Reading the interface of a minibinder for Helicobacter pylori TonB

The starting design is a 72-residue minibinder that lies along a strand of its target, the C-terminal domain of TonB from Helicobacter pylori. All structures and binding outcomes here are computed predictions, and none comes from an experiment.

Target sequence: EFLMKIQTAISSKNRYPKMAQIRGIEGEVLVSFTINADGSVTDIKVVKSNTTDILNHAALEAIKSAAHLFPKPDETVHLKIPIAYSLKED

Starting design: DELTRAEVLARARVGFREFERTLGDPTAADVDDPDFQLLEAVRLSEDRYFVAVRYRNVSDGPNWIFLYTVRR

This is the structural model for those sequences.
């Protein structure tokens, strides 16, 4: 489905920065962005974050890197996605 | 076993409130209010569901779509 494809694309491009891993930096970043009907992605920003700029930047880069994989919507959509970075993944 | 659509929606509302408490998203004010609509729910595994919800935040103007994963 359209919305799940967006989540999948972001997950495929999201990377946990090595420096953040070495320093033990974790947290969540709420990112918002707009996918326009023409396929362009605009207004990529951090809405809220409980962590540092290292992870804030990584979250923004994940969206920017995934943007070319997004399907074109029938009309402009406005999205908010929490991106979590945790070292306790089992 | 498998959650019903209503159960998934209830879990999504709870998860959204926990996210609000953890992160404090000012654009999500009144998330308990009437325009919280489940757009998509897909079972990913035994205990995880992908969820897409729409809510209207009149202070922002547009309807926002929130994407996240909920646990059983």

The binder's third strand pairs with the target through backbone hydrogen bonds, from binder Ile65 and Leu67 to target His78 and Lys80. On one side, the binder's sheet, including Leu39 and Phe50, covers the target helix bearing Leu3 and Met4. On the other, Phe19 and Leu23 of the binder's helix rest on the target's sheet around Leu30. Each variant mutates the parent, meaning the best binder design so far, and its mutations are carried forward only if it becomes the new parent.

1. What does F50Y do in the binder's second strand? The variant ranks far lower than the parent. Phe50 lies against the target's Leu3, Met4 and Gln7, whereas with tyrosine no reliable complex is predicted. Tyrosine adds only a hydroxyl, which suggests that this largely nonpolar site lacks the room or the hydrogen-bond partner for one.

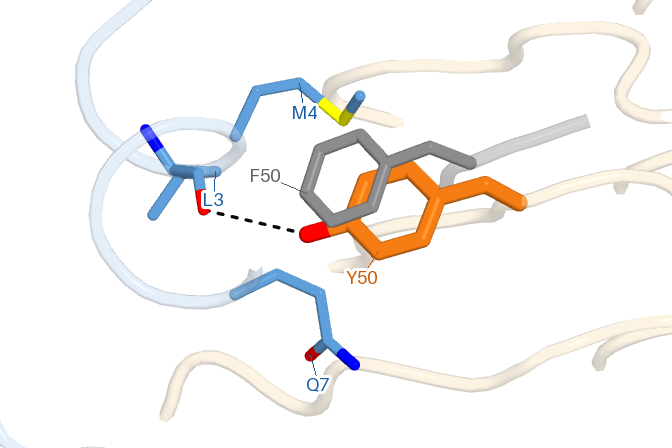
F50Y is shown with the old side chain in gray, the new one in orange, and target Leu3, Met4 and Gln7 in blue. The close-ups each come from a single predicted structure, whose polar contacts are dashed; the discussion ignores those that don't recur across predictions.

2. How does I65Y fare in the pairing strand? It ranks about level with the parent. Like isoleucine, tyrosine touches the target's Leu3, Val77 and Leu79 and keeps the backbone bonds to His78 and Lys80. The position appears to accommodate a ring without profiting from it.

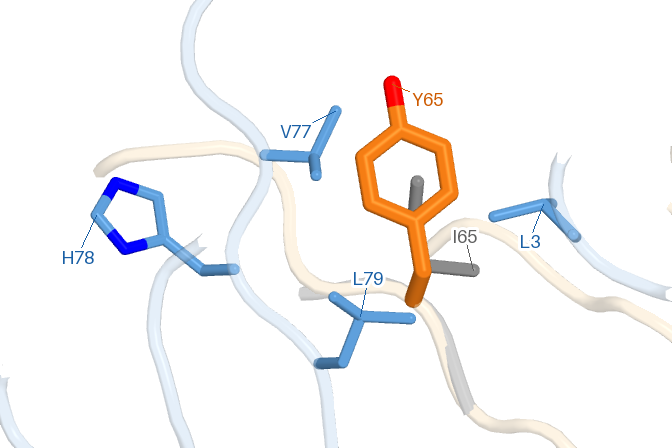
I65Y is shown beside target Leu3, Val77, His78 and Leu79.

3. What happens when E40H removes a negative charge from the first strand? Predicted binding is essentially unchanged. Binder Glu40 sits near the like-charged target Glu1 but also hydrogen-bonds to the backbone of target Met4. Histidine bonds to Glu1 instead, so relief from repulsion may be offset by the lost backbone bond.

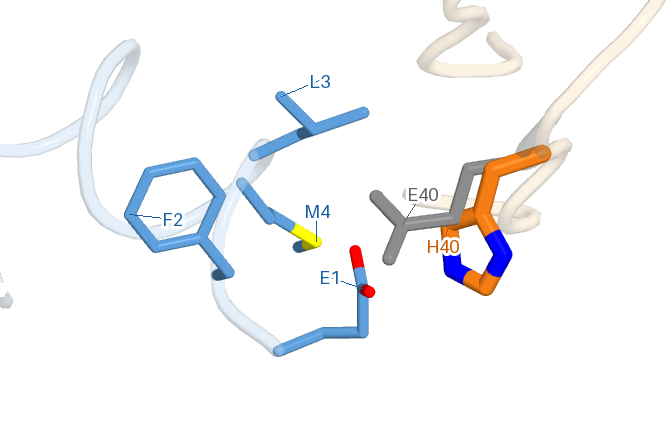
E40H appears with target Glu1, Phe2, Leu3 and Met4.

4. What comes of placing polar side chains in the third strand with W64S and I65Q? The modelled interface deteriorates sharply. In the parent, Trp64 covers target Ser32 and His78 through Lys80, while Ile65 meets a hydrophobic cluster. The variant cannot be placed with confidence, plausibly because so much nonpolar surface is gone, though neither mutation can be singled out.

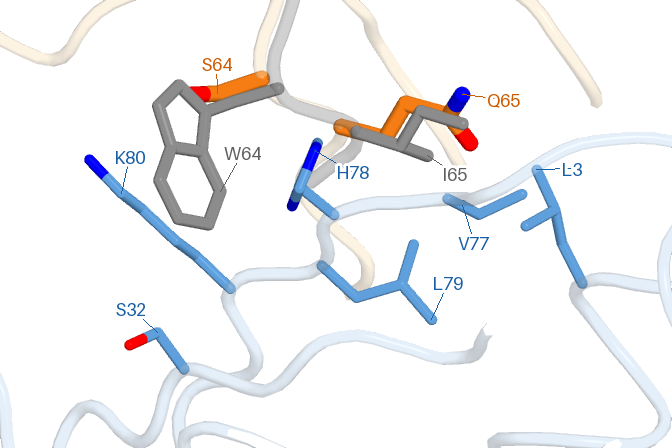
W64S and I65Q are shown among target Leu3, Ser32, Val77, His78, Leu79 and Lys80.

5. How do two leucine-to-tyrosine mutations, L23Y and L67Y, work together? They give a far poorer predicted binder, with no dependable docking. Binder Leu23 normally lies on the target's sheet, and binder Leu67 nestles among target Leu3, Ile6, Leu79 and Ile81. A bulky ring could crowd either site, and the pair does not reveal which.

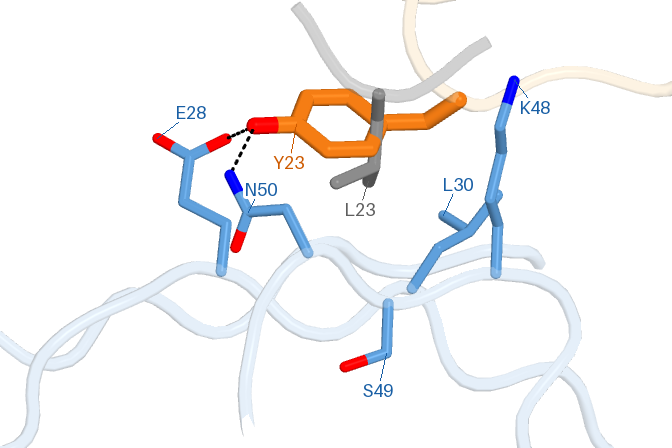
L23Y is shown with target Glu28, Leu30, Lys48, Ser49 and Asn50.

6. Does L23I, which moves a branch point in the helix, make a difference? The ranking hardly moves. Isoleucine retains contact with target Glu28, Lys48 and Ser49, gives up Leu30 and Asn50, and picks up Val29. This patch seems to accept either aliphatic shape.

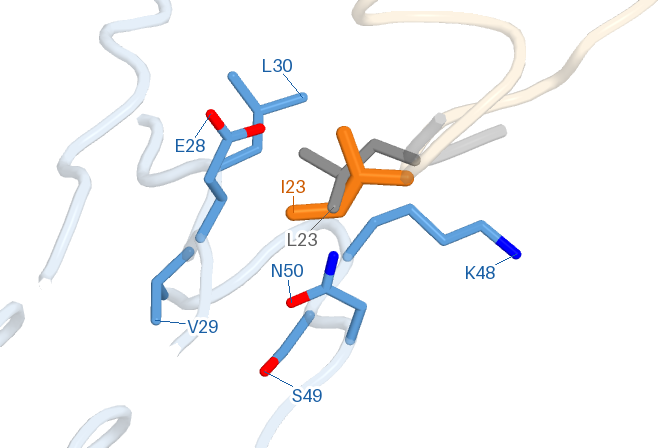
L23I appears beside target Glu28, Val29, Leu30, Lys48, Ser49 and Asn50.

7. What follows when W64Y puts a smaller aromatic on the third strand? The mutation is computed to be about neutral. Tyrosine still lies against target His78 and Lys80, although it no longer reaches Ser32 or Leu79. Covering the histidine and lysine may be most of what this position needs to do.

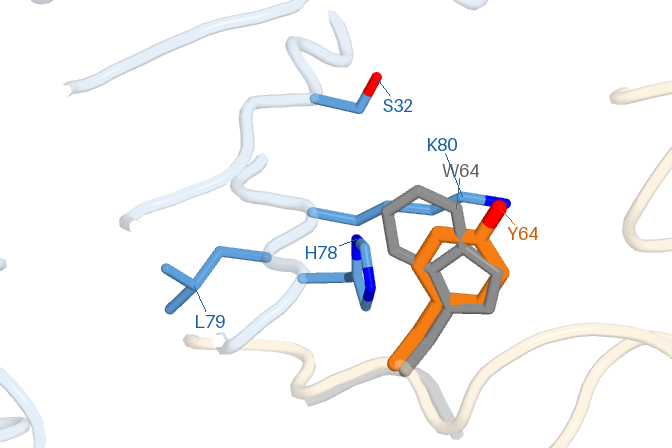
W64Y is shown with target Ser32, His78, Leu79 and Lys80.

8. What if a charge reversal, E40K, accompanies L67I? The variant is far inferior by the score, and its placement is uncertain. Lysine might attract target Glu1, but it cannot accept a backbone hydrogen bond from target Met4 as glutamate can. Isoleucine branches nearer the backbone and may fit poorly between target Leu3 and Ile81. Either mutation, or both, could be responsible.

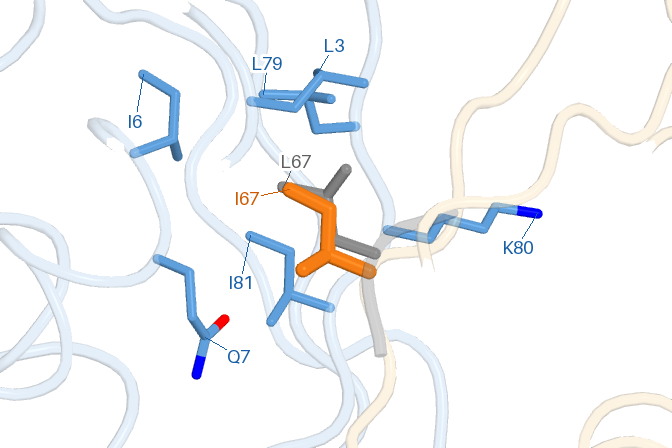
L67I is shown among target Leu3, Ile6, Gln7, Leu79, Lys80 and Ile81.

9. How does the first strand respond to L39Y? The variant ranks lower than the parent. Leucine touches target Leu3, while the tyrosine version yields no trustworthy bound arrangement. Several binder side chains converge on Leu3, so a larger, more polar one may disturb their shared packing.

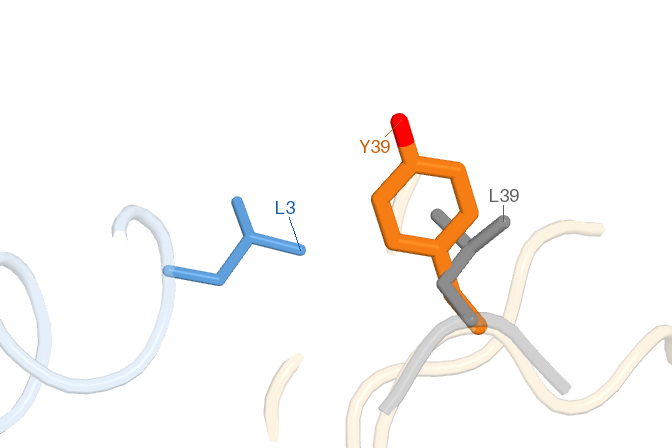
L39Y appears next to target Leu3.

10. Where does E40S combined with W64Y land? It is roughly equal to the parent by the score. Serine only grazes target Glu1 and lacks the bond to the Met4 backbone, while tyrosine again covers target His78 and Lys80. New contacts from binder Arg48 and Arg71 to target Asp90 bring no evident net gain.

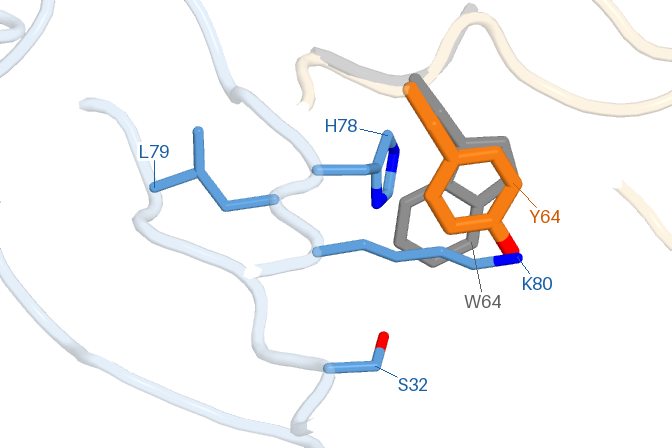
W64Y is drawn against target Ser32, His78, Leu79 and Lys80.

11. What results from adding one ring and removing another, with E40W and F50L? The pair is computed to be strongly unfavorable, and no convincing complex emerges. Both original residues meet the start of the target helix, Glu40 by a hydrogen bond and Phe50 by packing. Tryptophan may be too bulky or leucine too small, but their effects are not separated here.

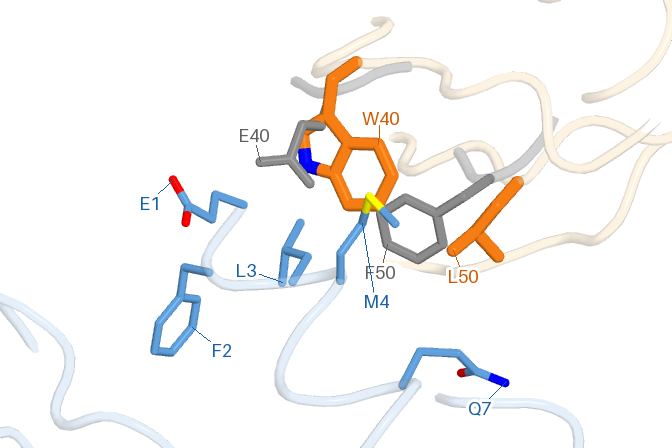
E40W and F50L are shown with target Glu1, Phe2, Leu3, Met4 and Gln7.

12. What about F50V alone? This is a much poorer predicted binder, without a well-defined position on the target. Valine is probably too short to span target Leu3, Met4 and Gln7 as phenylalanine does. Taken with F50Y, the result suggests a site selective for both size and polarity.

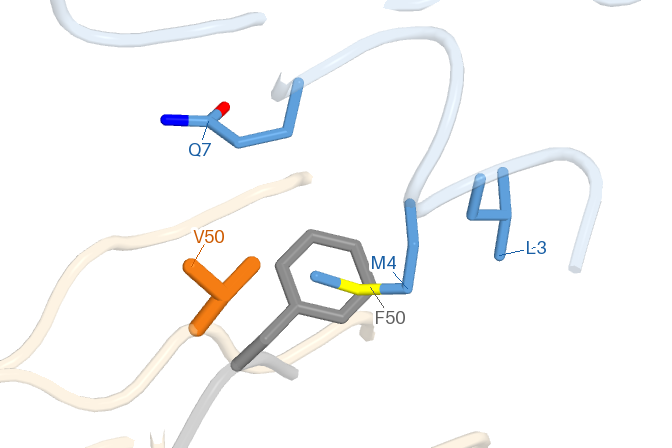
F50V appears with target Leu3, Met4 and Gln7.

13. How does L67T affect the pairing strand? The modelled interface probably deteriorates, though the result is uncertain. Threonine keeps the backbone bond to target Lys80 but loses leucine's packing against Leu3, Ile6, Leu79 and Ile81. Strand pairing can evidently persist in the model while the side chain leaves a hydrophobic pocket unfilled.

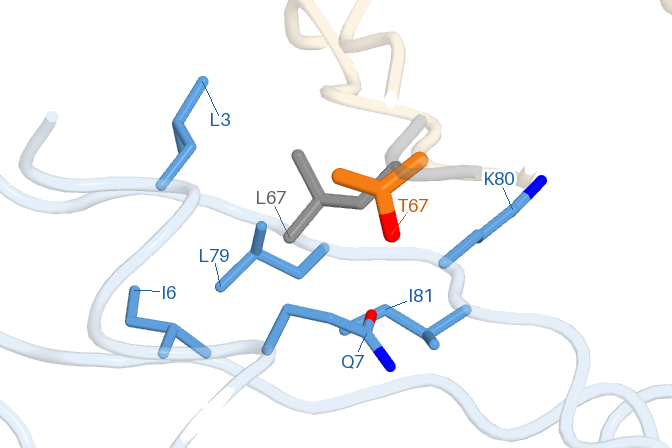
L67T is shown among target Leu3, Ile6, Gln7, Leu79, Lys80 and Ile81.

14. What does P62R do earlier in the same strand? The variant ranks far higher and becomes the parent. Arginine touches target His78, as proline does, while binder Glu40 gains packing against target Leu3 and hydrogen bonds to the backbone of Phe2 and Leu3. Proline constrains the backbone and lacks an amide hydrogen, so replacing it may let the sheet settle better, although arginine's long side chain could also contribute.

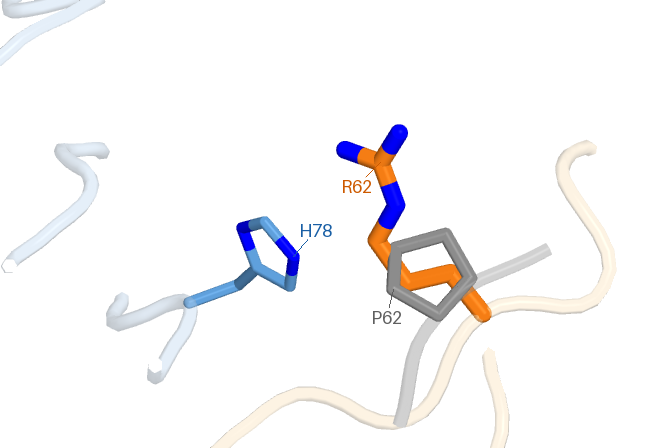
P62R is shown beside target His78.

15. Does T27L, in a binder loop, alter the picture? The modelled interface improves slightly, making this the new parent. Threonine scarcely reaches target Lys80, whereas leucine rests against it, plausibly using the hydrocarbon stretch of the lysine. Binder Leu23 and Tyr68 lose contact with target Ser49 and Pro82, respectively, which may limit the gain.

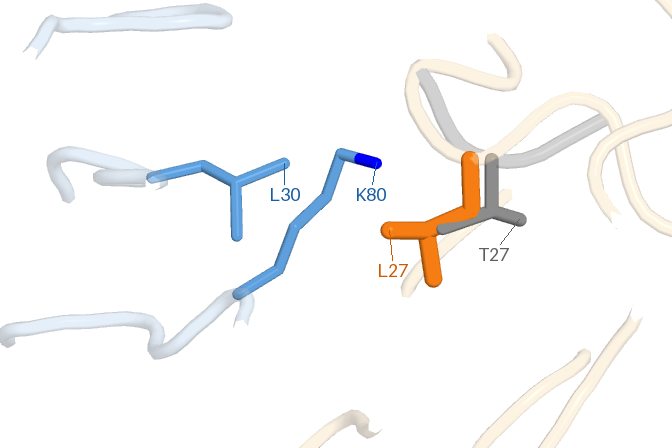
T27L appears with target Leu30 and Lys80.

16. What happens when F19I and F66L trade rings for aliphatic side chains in the helix and third strand? The result is a better predicted binder, and both mutations pass into the parent. Each new residue touches less: Ile19 keeps target Pro82 but leaves Glu28 and Leu30, and Leu66 keeps target Lys80 but leaves Pro82. Meanwhile, binder Leu23 regains target Glu28 and Ser49, and binder Tyr68 regains Pro82. Smaller side chains may let their neighbors approach, but the credit belongs to the pair.

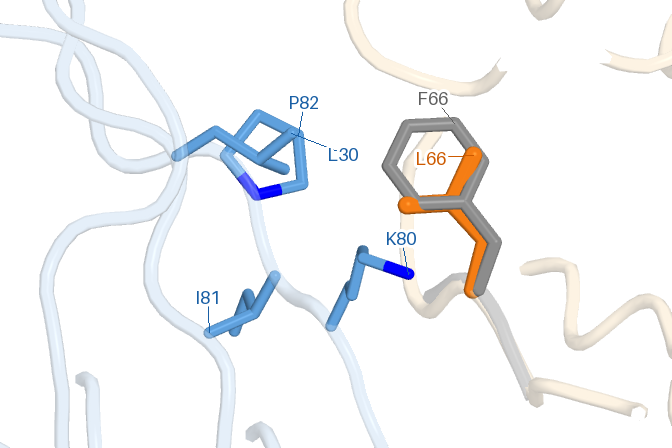
F66L is shown with target Leu30, Lys80, Ile81 and Pro82.

17. How does D25V fare in the loop after the helix? It is superior by the score and becomes the parent. Aspartate has no lasting target contact, while valine leans on target Lys48. Binder Leu23 and Leu27 also gain contact with target Leu30, though binder Pro26 loses its packing and Leu23 its backbone bond to Lys48. Even beside a lysine, nonpolar contact may be worth more than an unpaired negative charge.

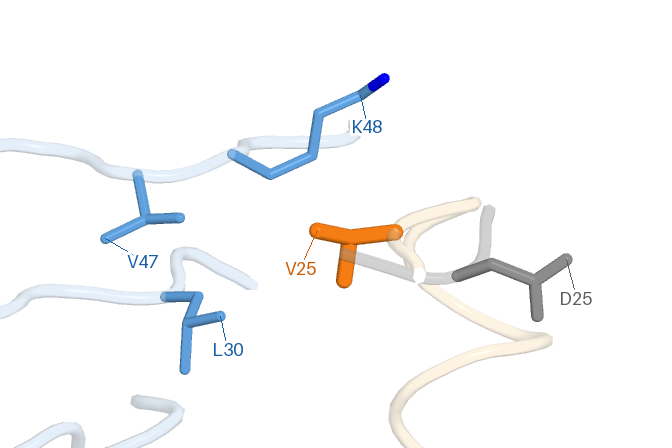
D25V appears beside target Leu30, Val47 and Lys48.

18. What does V25H make of that same position? Predicted binding stays about the same, so the parent keeps valine. Histidine reaches target Val47 as well as Lys48, and binder Arg48 and Arg71 form salt bridges with target Asp90. However, binder Leu23, Leu27 and Leu67 each lose some packing, so gains and losses may cancel.

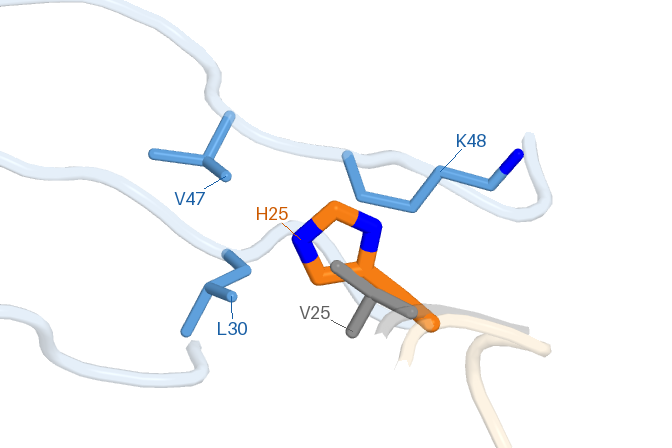
V25H is shown beside target Leu30, Val47 and Lys48.

The best design overall carries F19I, D25V, T27L, P62R and F66L. It ranks far higher than the start, and its interface is predicted with confidence.

Final design: DELTRAEVLARARVGFREIERTLGVPLAADVDDPDFQLLEAVRLSEDRYFVAVRYRNVSDGRNWILLYTVRR

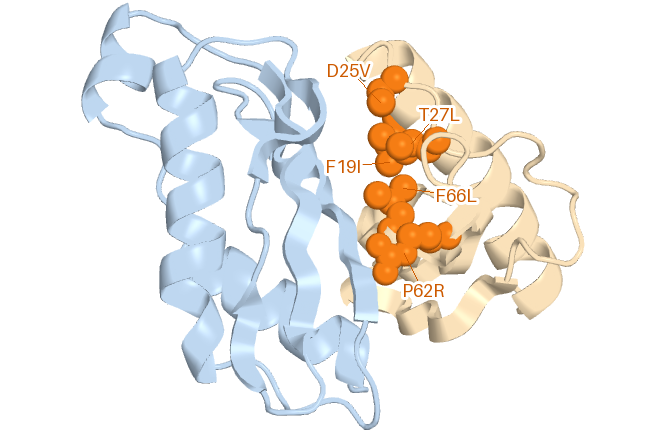
The final complex is shown with the target in pale blue, the binder in pale orange, and side chains that differ from the start as orange spheres.

The predictions favor a binder that pairs a strand with the backbone of target His78 and Lys80 and fits closely around target Leu3. That hydrophobic core does best with phenylalanine at binder position 50, leucine at 39 and probably at 67, and isoleucine or tyrosine at 65, with tryptophan or tyrosine alongside at 64. Arginine is strongly preferred to proline at binder position 62 and hydrogen-bonds to target His78 in the final model. Binder Glu40 bonds to the backbone at the start of the target helix, although histidine and serine are tolerated there in the starting background.

Over the target's sheet, the predictions favor moderate aliphatic side chains on the binder: Leu23, Val25 and Leu27 against the patch around target Leu30, Lys48 and Lys80, and the binder pair Ile19 and Leu66. Histidine serves about as well at position 25. They disfavor tyrosine at binder position 39 or 50, valine at 50, the polar pair of serine and glutamine at 64 and 65, and probably a small polar residue at 67.